Shaping a minibinder against a Thiomicrospira PilT domain protein

Our starting design is an 83-residue minibinder, and its target is a PilT protein domain protein from Thiomicrospira.

Target: MSGNDRYLLDTNALIYLFEHGLVLPKSILFYSSISKIELLAYPSLDKADESNIRSVLALMQEIRLSYDVVE

Starting design: SPFFSSRSFIRLLAELFVSFIENKDKDGARRVVETFREFLRKEENPSPEERRREEEILRRFESVFEEFKKDPNVTVSPEALLN

Predicted complex (target, then binder):
Amino acid sequence: MSGNDRYLLDTNALIYLFEHGLVLPKSILFYSSISKIELLAYPSLDKADESNIRSVLALMQEIRLSYDVVE
Amino acid sequence: SPFFSSRSFIRLLAELFVSFIENKDKDGARRVVETFREFLRKEENPSPEERRREEEILRRFESVFEEFKKDPNVTVSPEALLN
Repeated sequence: MSGNDRYLLDTNALIYLFEHGLVLPKSILFYSSISKIELLAYPSLDKADESNIRSVLALMQEIRLSYDVVE
Repeated sequence: SPFFSSRSFIRLLAELFVSFIENKDKDGARRVVETFREFLRKEENPSPEERRREEEILRRFESVFEEFKKDPNVTVSPEALLN
């Protein structure tokens, strides 16, 4: 029962999470490769922000999008 | 930095830590503690008071993790870690 819910966080949810430390339901957290790219392309990130973002994303699960236009 | 206060980052780690404990995921919980340690090693110029607070919170994460290794039914709230 518990721990089976899955949440896919889009780019805006990730931004909000990182800005505010969002209270999360008990769940497995996913993000898409597109949302990772968009988040890391955010203007004015410094190296510490990028490192912190990558560290937290490594604690979650990435869904690699299979559409053929990601270059 | 527009994204992170140290407080917001540490709260996020607390939420993830509690989630891993509730899911009985020792590797996930361990990685949160390691991530917190690395954050403190890399943090630039915290005030001495903020540094002391952050180190106290890390000690709470570490203490809870040691208990979790002994007893997988341990419970903790993010508030108990942060306050």

All structures and binding outcomes here come from computation, and none is measured.

The binder's opening loop sets Phe3 and Phe4 into a largely hydrophobic patch that includes the target's Phe18, Tyr42, Leu45 and Ile53. Its first helix lays Phe9, Leu12, Leu16 and Phe20 along a surface running from the target's Phe18 past Val56 to Leu59, and its second helix also reaches Leu59, through Val32. Every mutation is made in the binder and judged against the working design, the best so far.

What happens with Phe3Asn, Phe4Leu, Arg31His and Val32Ala together? Predicted affinity is far lower, and the variant cannot be placed reliably. The loop gives up both rings, while the second helix changes the residues that meet the target's Ala58 and Leu59. Lost hydrophobic burial is a plausible cause, but no single mutation can be blamed.

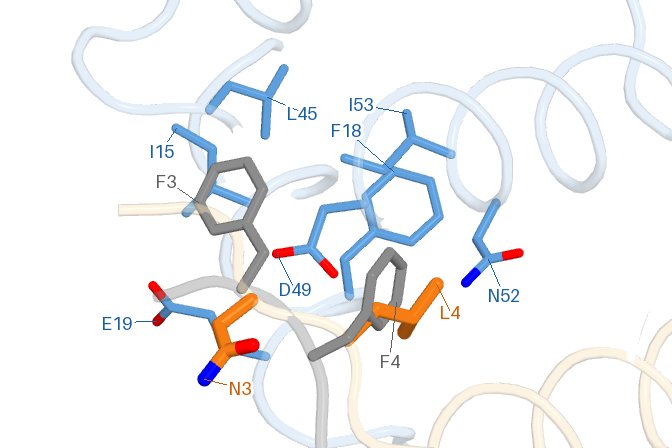
Phe3Asn and Phe4Leu near the target's Phe18, Leu45 and Ile53, with old side chains gray, new ones orange and target residues blue. Each close-up shows one of several predicted models, with close polar atoms joined by dashes; the text follows the consensus of the predictions, so the two can differ.

What does Phe20Leu do alone? It is predicted to weaken binding, and it leaves the pose uncertain. Phe20 rests against the target's Leu59. Leucine is also hydrophobic, so the ring's reach or flat face probably matters.

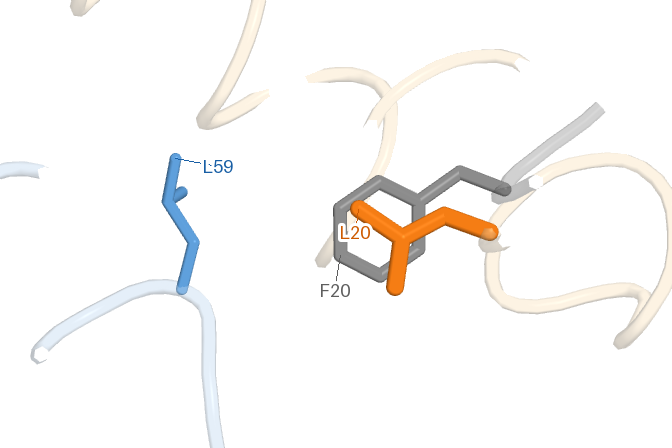
Phe20Leu beside the target's Leu59.

And Asn23Leu, a turn further along? Predicted affinity increases. Asparagine only grazes the target's Gly3, whereas leucine lies against its Lys26. Lysine carries its charge at the end of a hydrocarbon chain, which likely suits a nonpolar neighbor. Leu23 joins the working design.

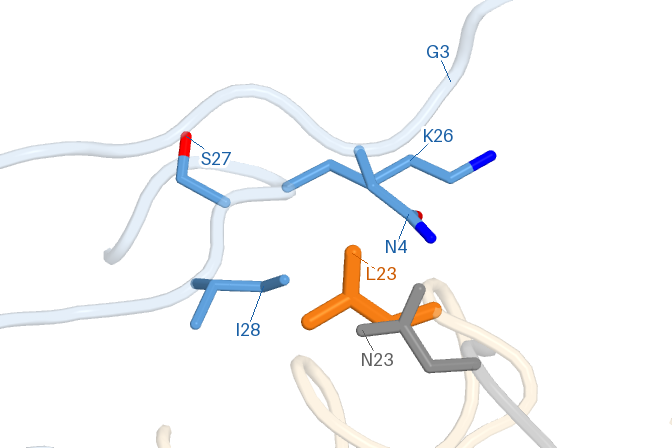
Asn23Leu with the target's Gly3, Lys26 and Ser27.

How do Phe3Tyr, Phe4Tyr, Leu12Asn and Glu15Lys fare? The variant ranks far lower. Both tyrosines stay in the patch but lose the target's Ile53. Asn12 hydrogen-bonds to the target's Leu17 backbone while giving up Phe18 and Val56, and Lys15 meets its Gly21 and Leu22. The added polarity may cost more than the new contacts repay.

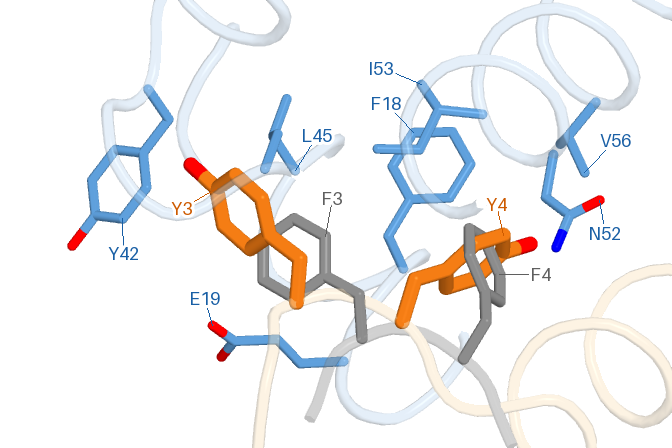
Phe3Tyr and Phe4Tyr among the target's Phe18, Tyr42 and Ile53.

What if Glu15Gln removes a charge? Predicted affinity is about the same. Both side chains merely brush the target's loop from Leu22 to Leu24, so the charge seems to matter little. Glu15 stays.

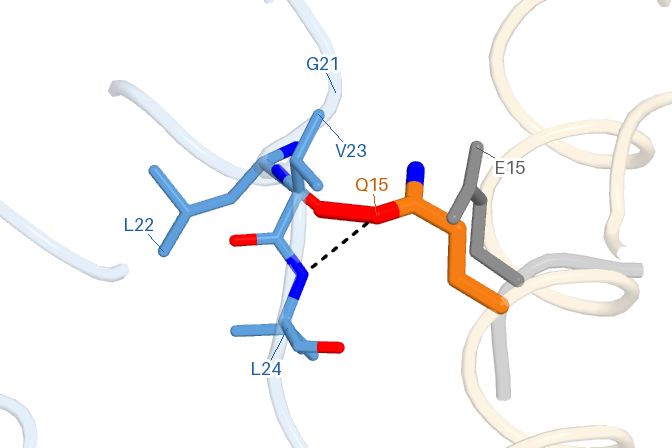
Glu15Gln beside the target's Gly21 through Leu24.

What about Leu12Met, Phe20Glu, Arg31Lys and Thr35Ile? Together they are predicted to weaken binding greatly, and no dependable pose emerges. Leu12 normally covers the target's Leu17, Phe18 and Val56, while Arg31 and Thr35 hardly reach the target. Putting a charge where Phe20 meets the target's Leu59 is a reasonable suspect, though it is not isolated.

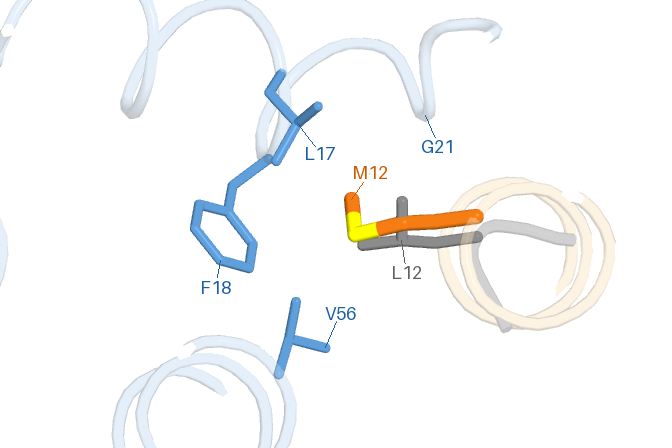
Leu12Met near the target's Leu17, Phe18 and Val56.

Where do Phe3Leu, Leu16Tyr, Ser19Tyr and Val32Ile take us? Predicted affinity decreases sharply, with the placement unresolved. The loop loses a ring, and larger side chains arrive where Leu16 meets the target's Leu24, Ser19 skirts its Pro25, and Val32 meets its Leu59. Crowding is one possible explanation.

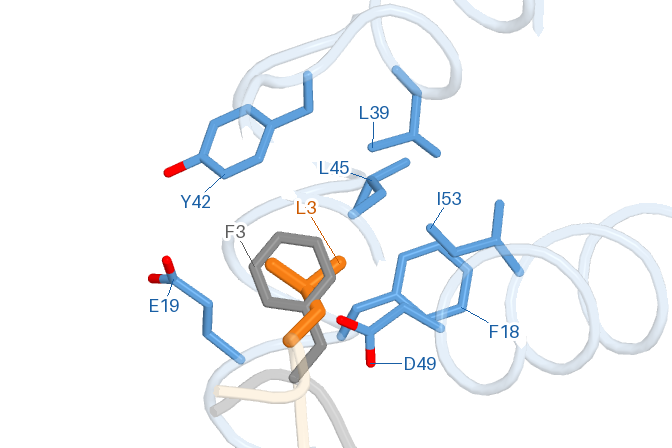
Phe3Leu near the target's Phe18, Tyr42 and Leu45.

Suppose we combine Phe4Tyr, Glu15Leu, Leu23Lys and Phe39Trp? This variant ranks far lower and has no trustworthy pose. Phe4 gains a hydroxyl near the target's Ile53, a positive charge replaces the leucine beside its Lys26, and a bulkier ring faces its Asn52. Any of these could hurt, as could the change at the lightly engaged position 15.

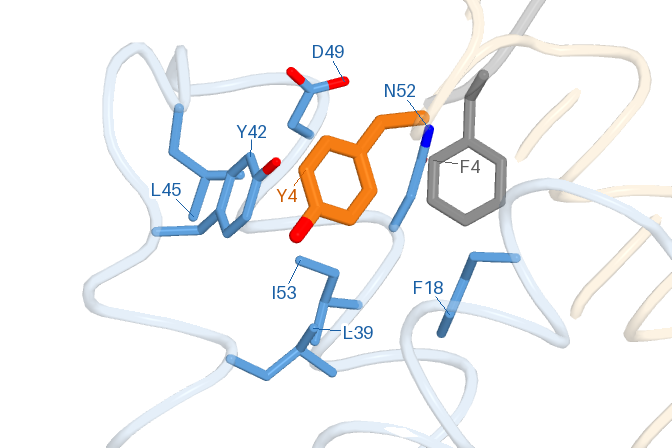
Phe4Tyr near the target's Phe18, Asn52 and Ile53.

What comes of Val32Tyr by itself? Predicted affinity is much lower, and the complex cannot be modelled with confidence. Valine sits against the target's Leu59, apparently with too little room for a large ring.

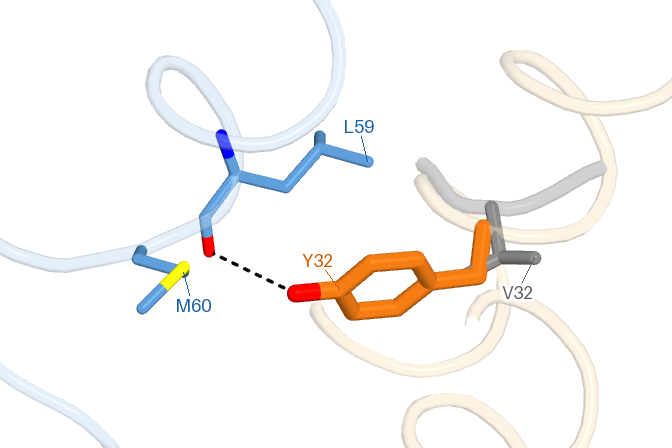
Val32Tyr beside the target's Leu59 and Met60.

How about Ser19His? It is predicted to strengthen binding greatly. Serine scarcely reaches the target, but histidine nestles against its Leu24 and Leu29 and hydrogen-bonds to the backbone of Pro25 and Ser27. A compact ring with polar nitrogens seems well matched to a site offering both hydrocarbon and exposed backbone. His19 is carried forward.

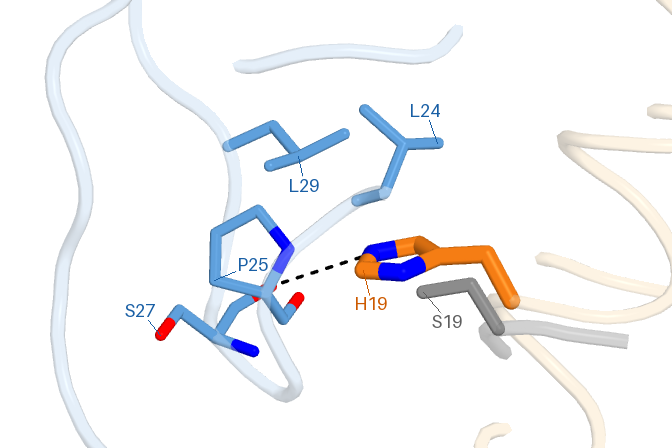
Ser19His with the target's Leu24, Pro25, Ser27 and Leu29.

What follows from Phe3Pro, Ser6Ala, Ser8Asn and Leu12Ala? Predicted affinity is higher. Pro3 meets the target's Glu19 and Tyr42, giving up Ile15, Leu45 and Ile53, while the binder's Phe4 leaves the target's Asn52 and gains its Leu39 and Tyr42. Asn8 newly touches the target's Phe18, Ala12 keeps its Leu17 and Phe18 but loses Val56, and position 6 stays clear of the interface. Perhaps the smaller residues let Phe4 settle deeper, but the credit belongs to the set, and all four enter the working design.

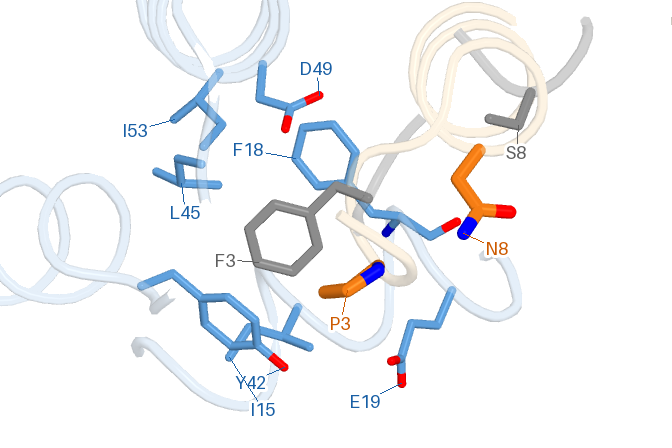
Phe3Pro and Ser8Asn near the target's Phe18, Glu19 and Tyr42.

What do Pro3Asn, Phe4Gly, Leu23Thr and Thr35Ser do? The variant ranks far lower, and its position on the target is uncertain. Glycine removes the ring that spans the patch from the target's Phe18 to Ile53, likely the heaviest loss, though the residues meeting its Tyr42 and Lys26 change too.

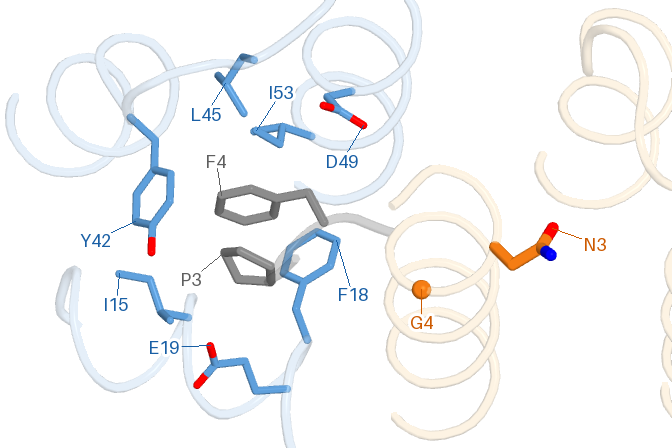
Phe4Gly and Pro3Asn, laid onto the working design's pose, near the target's Phe18, Tyr42 and Ile53.

And Pro72Asp? Predicted affinity hardly moves. Neither residue has a stable contact with the target from this loop, and although the binder's Arg11 loses its packing against the target's Glu19, the ranking does not reflect it. Pro72 remains.

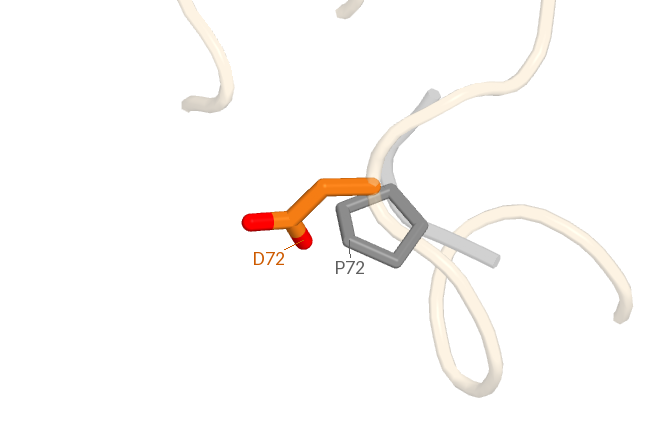
Pro72Asp, with no target residue close enough to draw.

What results from Phe9Val, Leu16Val, Phe20Leu and Phe39Tyr? Predicted affinity decreases steeply. Val9 keeps the target's Asn52 but loses Phe18, Ser55 and Val56. Val16 keeps its Leu59 but loses Leu24 and Met60, and Leu20 no longer holds Leu59. Tyr39 still meets the target's Asn52. Shortening several side chains probably hollows out the helix's hydrophobic face, consistent with Phe20Leu alone.

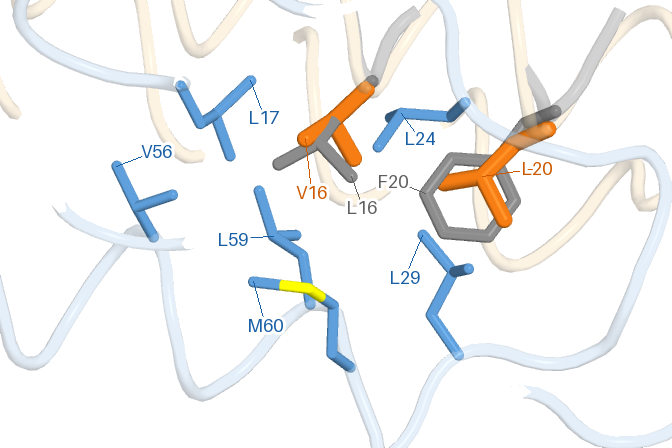
Leu16Val and Phe20Leu near the target's Leu24, Leu59 and Met60.

How does the design respond to Phe4Val, Arg11Met, Glu22Ala and Leu23Tyr? They are predicted to weaken binding markedly. Val4 retains only the target's Ile53, and Met11 cannot make arginine's hydrogen bonds to the target's Phe18 and Glu19 backbone. Position 22 stays marginal. Tyr23 adds the target's Ser27 and Ile28, seemingly too little to offset the losses.

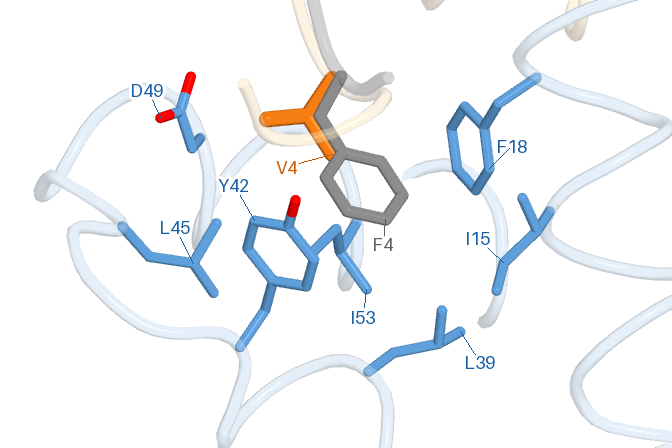
Phe4Val among the target's Phe18, Tyr42 and Ile53.

What does Arg31Lys change? The variant ranks about level. Arginine hydrogen-bonds to the target's Ala58 backbone and leans on its Leu59, whereas lysine only skims Leu59. Those contacts apparently contribute little, and Arg31 is kept.

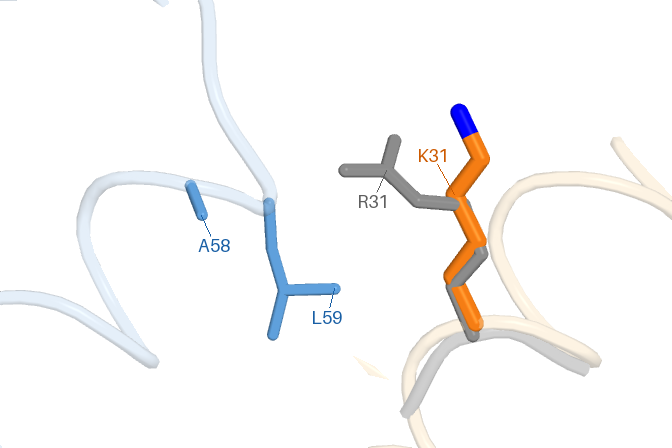
Arg31Lys beside the target's Ala58 and Leu59.

The best design overall carries Phe3Pro, Ser6Ala, Ser8Asn, Leu12Ala, Ser19His and Asn23Leu. Its predicted affinity is far higher than that of the start, and its interface is modelled with confidence.

Final design: SPPFSARNFIRALAELFVHFIELKDKDGARRVVETFREFLRKEENPSPEERRREEEILRRFESVFEEFKKDPNVTVSPEALLN

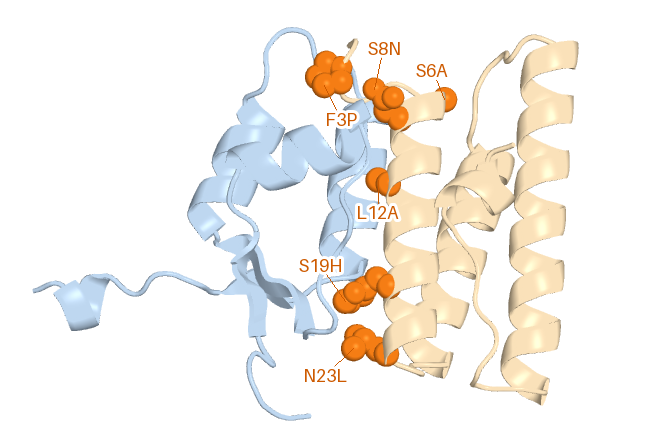
The whole final complex, with the target pale blue, the binder pale orange and side chains that differ from the start as orange spheres.

So what does this target want? The predictions favor a continuous hydrophobic face, with the binder's Phe4 in the patch around the target's Phe18, Tyr42 and Ile53, Phe9 over its Val56, and Leu16, Phe20 and a compact Val32 around its Leu59. They favor histidine at binder position 19, for both packing and backbone hydrogen bonds, and leucine at 23, against the target's Lys26. Arg11 also grips target backbone, though its value is never tested alone. Binder positions 3 and 12 can be small, at least as part of the accepted set, while 15, 31 and 72 tolerate the single swaps tried.

The predictions argue most directly against leucine at binder position 20 and a bulky ring at 32. Less directly, since the mutations come in groups, they argue against shrinking Phe4, Phe9 or Leu16 and against bringing polar or charged groups into the center of the hydrophobic face.